# Changing a minibinder against a Streptomyces RskA domain protein

The target was an anti-sigma K factor RskA C-terminal domain-containing protein from Streptomyces.

Target sequence: MVASASRGRAVVTLSGYGEPPGDRVRQLWVMRPGAEPRSLGLFDGDTPLVAAGLSRSATSLAVTVEPGGGSDLPTTEPVVQLALESVGFGE

Starting minibinder: SKLLRRYYTRIIELVIIYDNKVGGHKDPEFIKLFDKLVDVVEAGLDNVPSFESFLKDFIKVLKKKDPKAYKEFMKELKKIEKDYKAAN

Co-folded model of the target and the binder:
């Protein structure tokens, strides 16, 4: 997973993950201290996902595999996680 | 097409890697290019003129700001282009 983030937005790619099992989807979440994860959208295969509205309190991005159509909150452990400070977010 | 979308996705991944490597989040020219990248991705990856305009501008700024990173980027880009041509 690679990401670039600036001014409350991120472009996120997943390469080498292939198709999700069955009719499941990969879902992107923003993690914030003291708050529930917020959905940033569903990946369409390996194509990049644009995320918007990232608050300054956001600390990481996480990807989970969810039932088709996605979930309101993660139902599985993240398959990958990225600290937002590692890509310069929060400056 | 699926082949074109994979090709552009591989290039976008490479762009992200090098934007991060050169501290692009701190540079107004790279920040402007990030805004263009967002527009290209949101419009879908089938608009060849928009994507190629973005890539040309990114390469120009990368060459100006970090010639060593530019040389490495172009080497990797050439491999991606070769793989795409071989698939067609």
């Amino acid at each position: 997973m690679v990401a670039s983030a600036s001014r409350g937005r991120a472009v996120v790619t997943l390469s080498g993950y292939g198709e999700p099992p069955g009719d499941r989807v990969r879902q992107l979440w923003v993690m914030r201290p003291g708050a529930e994860p917020r959905s940033l959208g569903l990946f369409d295969g390996d194509t990049p996902l644009v995320a918007a509205g990232l608050s300054r309190s956001a600390t990481s991005l996480a990807v989970t595999v969810e039932p088709g159509g996605g979930s309101d909150l993660p139902t599985t452990e993240p398959v990958v996680q990225l600290a937002l400070e590692s890509v310069g977010f929060g400056e | 097409s699926k082949l074109l979308r994979r090709y552009y996705t591989r290039i976008i991944e490479l762009v992200i890697i090098y934007d991060n490597k050169v501290g692009g989040h701190k540079d107004p020219e790279f920040i402007k290019l990030f805004d263009k990248l967002v527009d290209v991705v949101e419009a879908g990856l089938d608009n060849v003129p928009s994507f190629e305009s973005f890539l040309k501008d990114f390469i120009k700024v990368l060459k100006k700001k970090d010639p060593k990173a530019y040389k490495e980027f172009m080497k990797e880009l050439k491999k991606i282009e070769k793989d795409y041509k071989a698939a067609n």

All structures and binding outcomes here were predicted and scored by a model, with nothing measured in the lab.

## 1. Arg10Gln/Asn20Asp/Ile31Arg/Glu42Asp

In the starting binder, Asn20 hydrogen-bonded to the backbone of target Ala3, and Glu42 rested against target Val50. Arg10 only grazed target Ser15, as Ile31 did target Ser6 and Arg7. The mutant was predicted to bind worse, so the start remained the running best.

Gln10 and Asp20 held no lasting contacts, Asp42 hardly reached Val50, and Arg31 lay against target Arg7. The lost hydrogen bond and the neighboring positive charges were both plausible costs, though neither was tested alone.

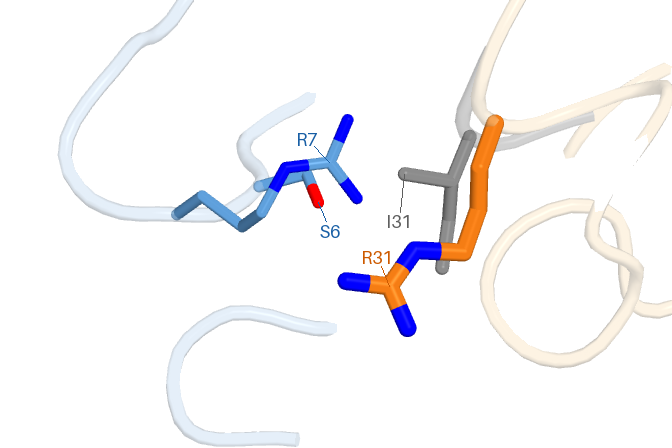
Ile31Arg beside target Ser6 and Arg7, with the old side chain in gray, the new one in orange and target residues in blue. Only one of the repeated predictions is pictured each time, with dashes for its possible hydrogen bonds; a bond that most other predictions lack is treated as absent in the text.

## 2. Glu13Ile

Glu13, on the binder's first helix, formed a hydrogen bond with target Ser15. With isoleucine there, predicted affinity was lower, and the change was dropped.

Ile13 leaned on target Thr13, but a hydrocarbon side chain cannot accept a hydrogen bond. Binder Leu37 also lost touch with target Val11. The new packing apparently did not repay those losses.

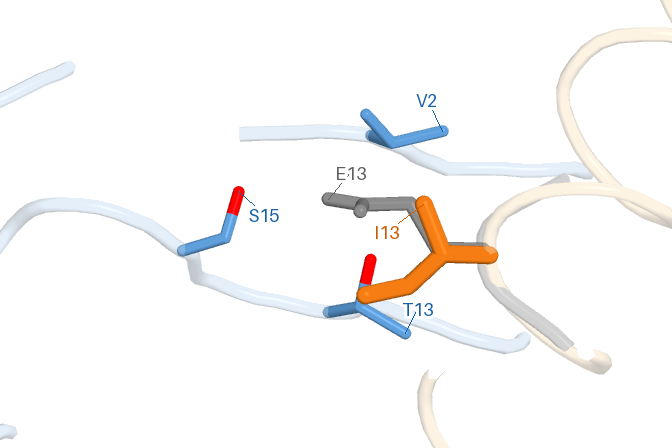
Glu13Ile with target Val2, Thr13 and Ser15.

## 3. His25Val

From the loop after the first helix, binder His25 touched target Gly88 and hydrogen-bonded to target Glu91. Valine left predicted binding about the same and was not carried forward.

Val25 kept the Gly88 contact without the hydrogen bond, while binder Asn20 picked up target Val87. Either the bond was worth little or the added contact offset its loss.

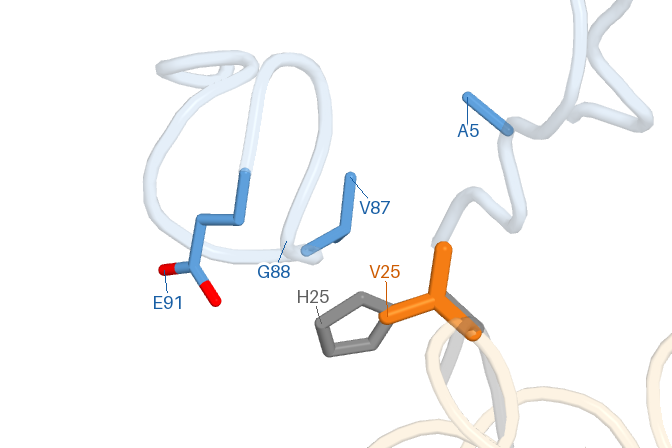
His25Val near target Ala5, Val87, Gly88 and Glu91.

## 4. Phe34Val

Phe34, on the binder's second helix, covered a broad target patch: Ser4, Ala5, Ser6, Arg9, Ala10 and Val11. The modelled interface deteriorated with valine, and phenylalanine stayed.

The binder shifted, leaving Val34 against target Val2 and Ala3. Binder Ile16 left target Ala3, Ser4 and Val11 for Met1. A small branched side chain probably could not replace the ring's wide, flat surface.

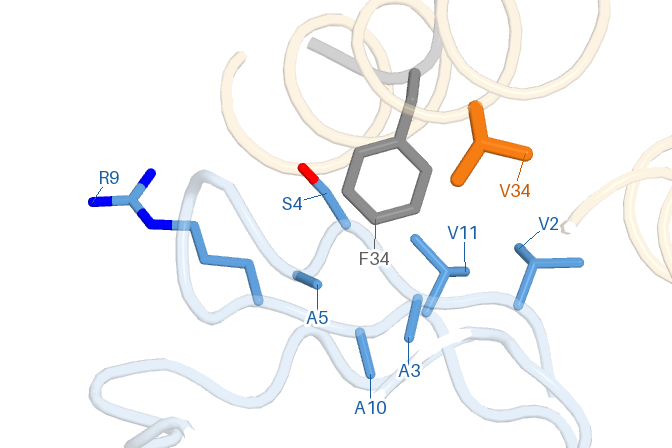
Phe34Val among target Val2 to Ala5 and Arg9 to Val11.

## 5. Thr9Leu

Binder Thr9 sat on the first helix against target Pro48. The leucine mutant was inferior by the score and was set aside.

Leu9 retained Pro48 and also reached target Asp46, while binder Leu37 lost target Val11. Placing a larger greasy group beside a carboxylate may have been unfavorable, but the contacts did not settle the cause.

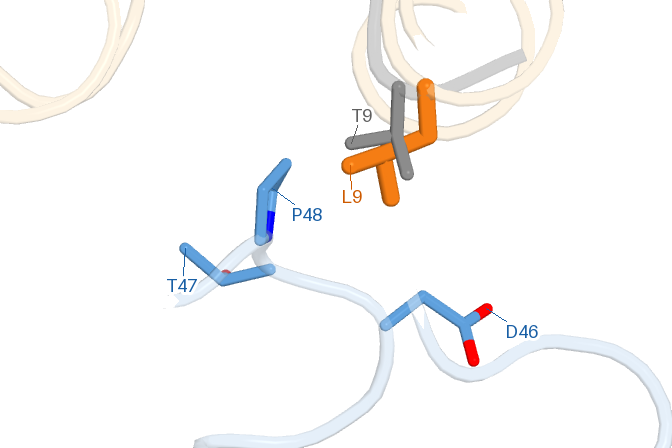
Thr9Leu alongside target Asp46, Thr47 and Pro48.

## 6. Asp19Phe

Further along the first helix, binder Asp19 hydrogen-bonded to target Ser4. Phenylalanine was predicted to improve binding, and this mutant became the running best.

Phe19 settled on target Val2, and its neighbors moved toward the start of the target chain. Binder Ile16 exchanged target Ala3, Ser4 and Val11 for Met1, whose backbone now hydrogen-bonded to binder Asn20. Covering a nonpolar valine was likely worth more than the old polar contact. Similar rearrangements had accompanied Phe34Val, so the movement alone seemed insufficient.

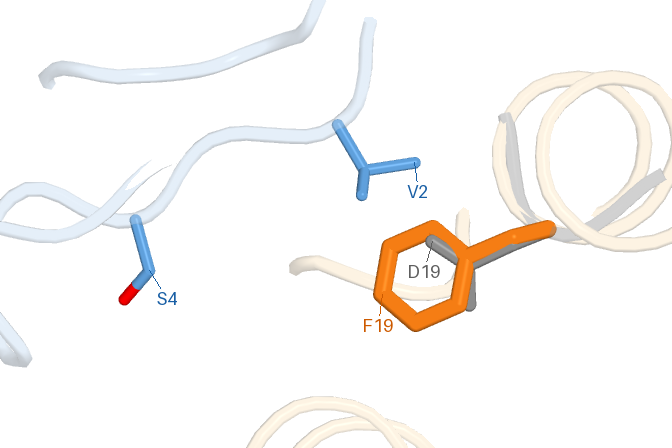
Asp19Phe with target Val2 and Ser4.

## 7. Ile31Leu

In the new running best, Ile31 on the second helix only brushed target Ser4 and Arg7. Predicted affinity was higher with leucine, which was kept alongside Phe19.

Leu31 brushed the same two residues, so the contacts did not explain the gain. Leucine generally suits a helix better than the beta-branched isoleucine, which may have contributed.

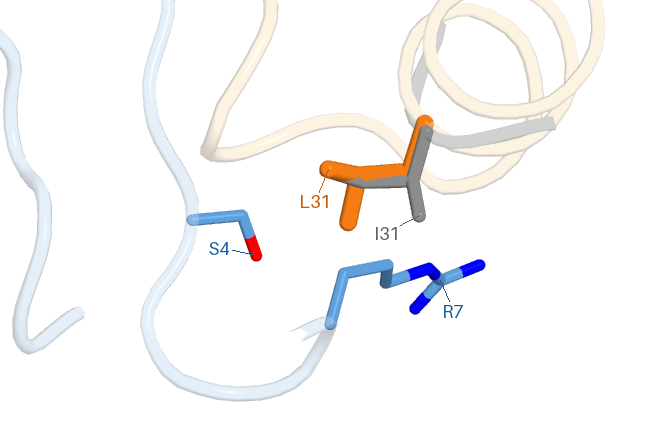
Ile31Leu near target Ser4 and Arg7.

## 8. Glu29Asp

Binder Glu29, on the second helix, had no persistent partner on the target. The mutant was roughly level by the score, and the running best stood. Asp29 made no lasting contact either, so shortening the side chain while keeping its charge presumably mattered little.

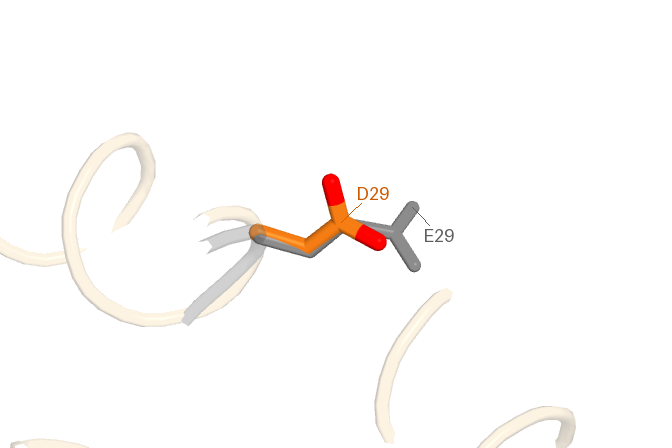
Glu29Asp, with no target residue close enough to draw.

## 9. Ser50Ala

Ser50 lay on the binder's third helix without engaging the target. Alanine made essentially no difference to predicted affinity and was not adopted. Ala50 also stayed out of the interface, suggesting that the serine hydroxyl was dispensable.

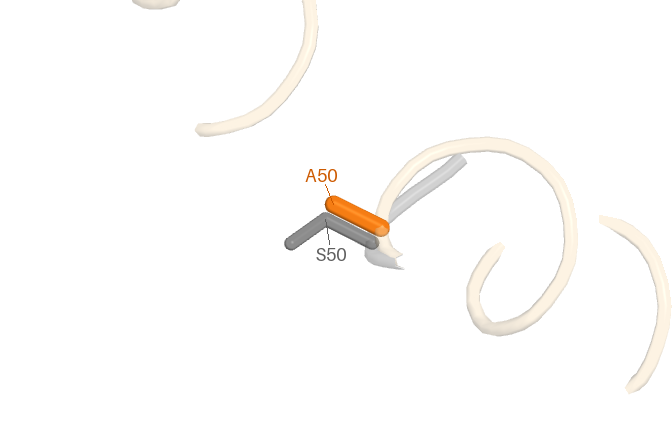
Ser50Ala, with no target residue in drawing range.

## 10. Ile12Val/Ile16Met/Phe34Gly/Val41Ile

On the binder's first helix, Ile12 touched target Pro48, and Ile16 touched target Met1 and Val2. On the second, Phe34 now covered target Val2, Ala3, Ser4, Arg7 and Arg9, while Val41 met target Pro48 and Val50. This mutant was predicted to bind far worse and was discarded.

Val12 kept Pro48, Met16 added target Val11 and Thr13, and Ile41 also added Val11. Gly34, however, scarcely reached Val2, and binder Glu13 lost its bond to target Ser15. Removing the ring was the leading suspect, given Phe34Val, although the other changes could have contributed.

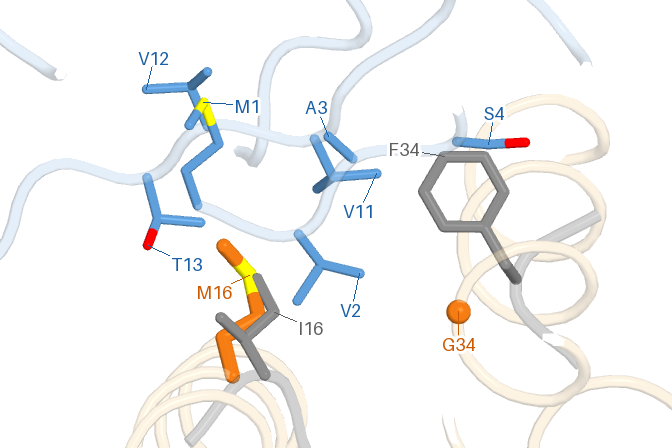
Ile16Met/Phe34Gly with target Met1 to Ser4 and Val11 to Thr13.

## 11. Phe19Tyr/Glu29Asp/Asp66Asn/Asn88Gln

Binder Phe19 rested on target Val2, whereas binder Glu29 and the loop residues Asp66 and Asn88 had no regular target contacts. The modelled interface improved, and all four changes entered the running best.

Tyr19 stayed on Val2, and the other three remained uninvolved. Tyrosine preserved the aromatic surface while adding a hydroxyl, but no new contact accounted for the gain. Glu29Asp had been neutral alone, and the remaining effects could not be separated.

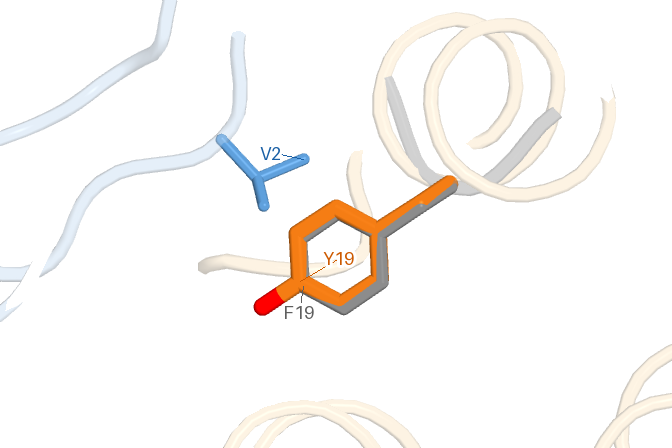
Phe19Tyr beside target Val2.

## 12. Ile12Glu

Binder Ile12 lay against the ring of target Pro48. Glutamate was predicted to impair binding, so isoleucine was retained.

Glu12 still touched Pro48, and binder Ile16 and Val41 even gained contacts with target Val11. The likely problem was chemical: proline's nonpolar ring offers a carboxylate nothing in exchange for the water it displaces.

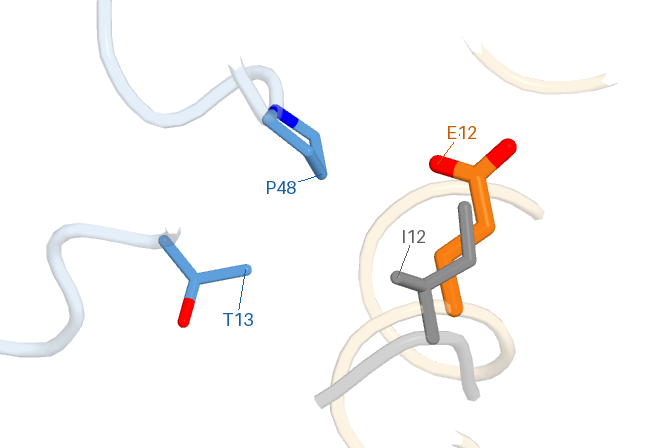
Ile12Glu with target Thr13 and Pro48.

## 13. Asn20Ala/His25Tyr/Val41Ala/Ala87Ser

Binder Asn20 hydrogen-bonded to the backbone of target Met1, His25 touched target Gly88 and Glu91, and Val41 met target Pro48 and Val50. Ala87, on the binder's fourth helix, was outside the interface. Predicted affinity was much lower, and none of the changes was kept.

Ala20 lost the hydrogen bond, Tyr25 lay on target Val87 and Gly88, and Ala41 touched only target Val11. Binder Tyr19 also came off target Val2, and Ile16 left Met1. Losing several supports together probably loosened the hold on the start of the target chain.

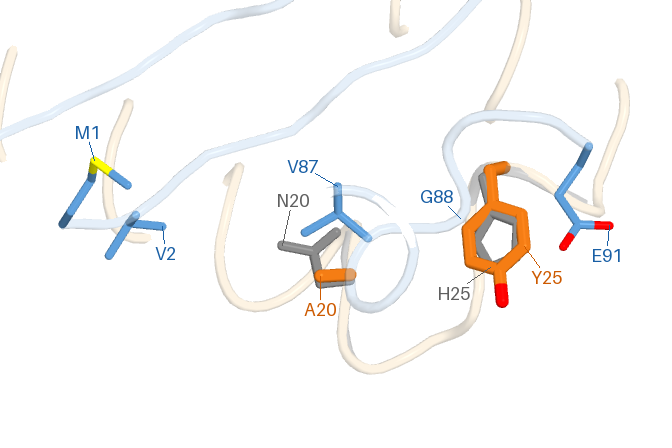
Asn20Ala/His25Tyr with target Met1, Val2, Val87, Gly88 and Glu91.

## 14. Glu13Asp

Binder Glu13 touched target Thr13 and hydrogen-bonded to target Ser15. The mutant was predicted to bind about as well as the running best, which kept glutamate.

Asp13 hydrogen-bonded to both target residues. Taken with Glu13Ile, this suggested that a polar acceptor mattered more here than side-chain length.

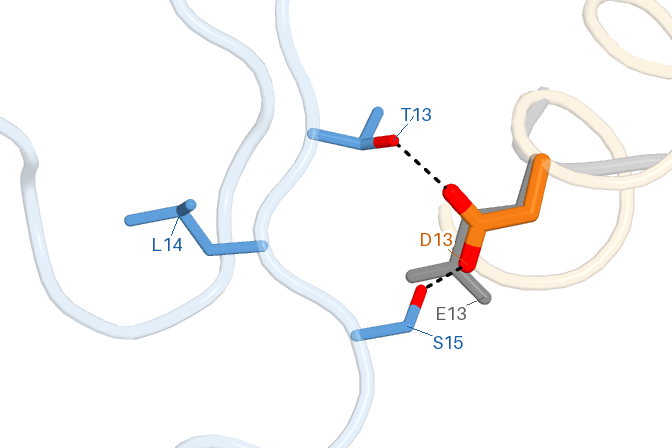
Glu13Asp next to target Thr13, Leu14 and Ser15.

## 15. Asn20Ala/His25Tyr/Lys26Tyr/Glu42Lys

Binder Asn20 held the backbone of target Met1, His25 met target Gly88 and Glu91, and neighboring Lys26 grazed Glu91. Glu42, on the binder's second helix, formed a salt bridge with target Arg9 and touched target Val50. The combination was far inferior by the score and was rejected.

Ala20 lost contact, Tyr25 moved onto target Val87, and Tyr26 only skimmed Val87 and Gly88. Lys42 kept Val50 but put a positive charge near Arg9. That repulsion and the missing backbone bond probably both hurt, in unknown proportions.

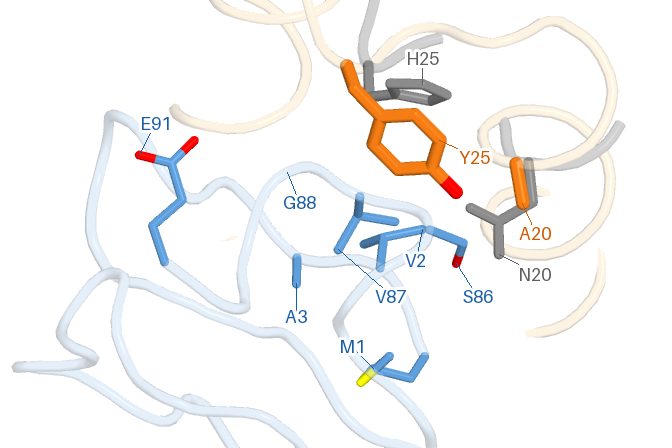
Asn20Ala/His25Tyr among target Met1 to Ala3, Ser86 to Gly88, and Glu91.

## 16. Tyr19Asp/His25Tyr/Leu31Lys/Phe51Met

Binder Tyr19 covered target Val2, His25 touched target Gly88 and Glu91, and Leu31 lightly met target Ser4 and Arg7. Phe51, on the binder's third helix, had no consistent target partner. The modelled interface deteriorated sharply, leaving the running best unchanged.

Asp19 returned to hydrogen-bonding with Ser4, binder Ile16 and Asn20 let go of target Met1, and binder Phe34 lost Val2. Tyr25 kept only Gly88, Lys31 sat near the like-charged Arg7, and Met51 stayed clear. Undoing the arrangement gained with Asp19Phe, compounded by repulsion, was a plausible explanation.

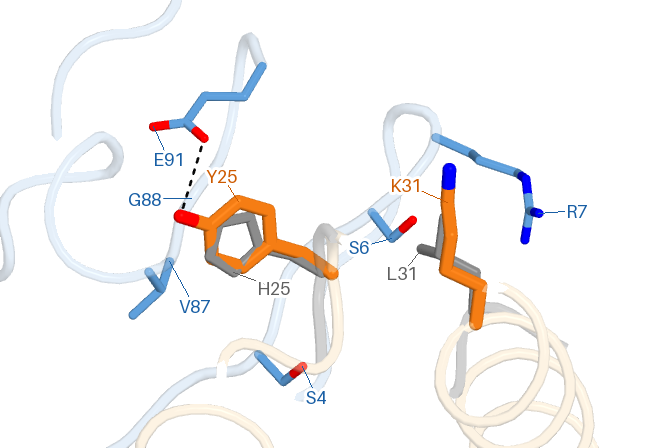
His25Tyr/Leu31Lys with target Ser4, Ser6, Arg7, Val87, Gly88 and Glu91.

## 17. Thr9Leu/Tyr19Met/Phe34Met/Ile59Glu

Binder Thr9 touched target Pro48, Tyr19 touched target Val2, and Phe34 spanned target Val2, Ala3, Ser4, Arg7 and Arg9. Ile59, on the binder's third helix, did not engage the target. Together the changes were predicted to impair binding severely and were dropped.

Leu9 added target Thr47, but each methionine contacted only Val2, and binder Glu13 lost its bond to target Ser15. Reduced coverage at position 34 was a likely cost, and Thr9Leu had already been unfavorable alone. Glu59 remained off the interface, though its charge might have disturbed the binder's own packing.

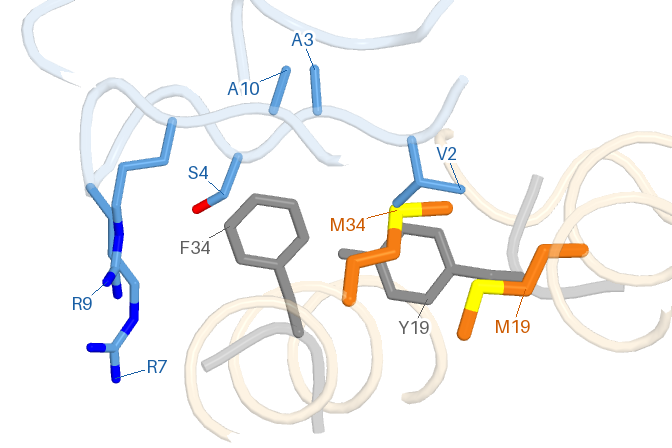
Tyr19Met/Phe34Met near target Val2, Ala3, Ser4, Arg7, Arg9 and Ala10.

## 18. Phe34Tyr

This change added a hydroxyl to binder Phe34, the ring lying across target Val2, Ala3, Ser4, Arg7 and Arg9. The mutant was predicted to bind much worse, and phenylalanine was kept.

Tyr34 retained all of that packing except against Arg9, and it hydrogen-bonded to the backbones of Ser4 and Arg9. The contacts therefore did not explain so large a drop. Perhaps the site was too tight for the hydroxyl, or stripping away its water cost more than the bonds returned.

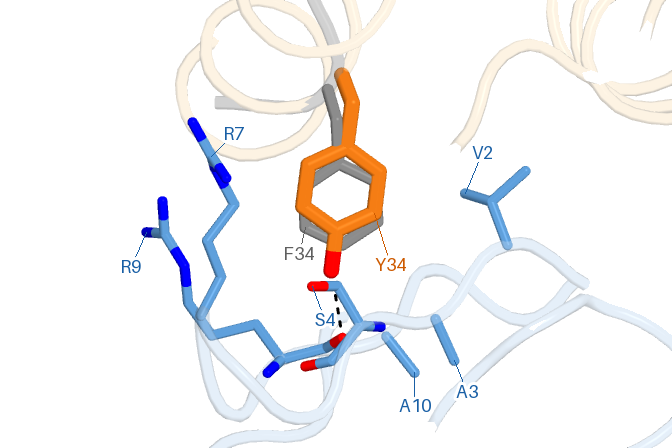
Phe34Tyr with target Val2, Ala3, Ser4, Arg7, Arg9 and Ala10.

## The final design and what the target wants

The overall best was mutant 11, which differed from the start by Asp19Tyr/Glu29Asp/Ile31Leu/Asp66Asn/Asn88Gln. It was predicted to bind far better than the starting binder, with a confidently modelled interface.

Final sequence: SKLLRRYYTRIIELVIIYYNKVGGHKDPDFLKLFDKLVDVVEAGLDNVPSFESFLKDFIKVLKKKNPKAYKEFMKELKKIEKDYKAAQ

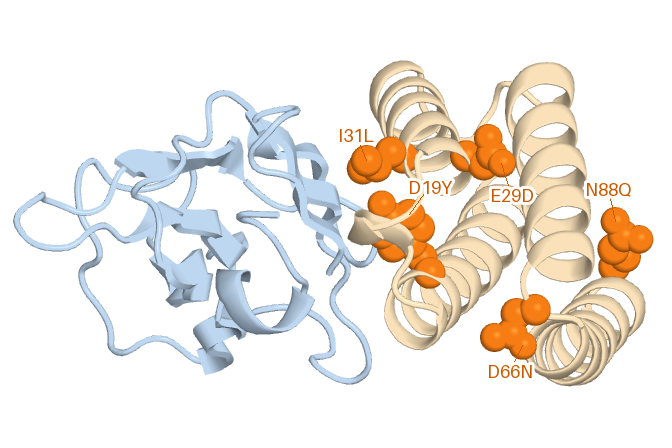
The final complex, with the target in pale blue, the binder in pale orange and side chains that differ from the start as orange spheres.

The predictions favored nonpolar coverage of the target's strands by the binder's first two helices. The clearest preferences were phenylalanine at binder position 34 and an aromatic ring at 19, over target Val2. Leucine was preferred to isoleucine at 31. Binder Thr9, Ile12 and Val41 surrounded target Pro48, while Ile16, Leu37 and Val38 extended the packing to target Met1, Val11 and Val50, respectively.

Around that surface, the favored design had an acidic residue at binder position 13 for target Ser15, and Asn20 for the backbone of target Met1. Binder Asp35 and Glu42 paired with target Arg7 and Arg9. Of these polar positions, only 13 was tested alone.

The predictions argued against shrinking Phe34 or giving it a hydroxyl, and against leucine at binder position 9, glutamate at 12, isoleucine at 13 and aspartate at 19. On the weaker evidence of combined changes, they also favored keeping positive charge away from positions 31 and 42, which faced the target's arginines.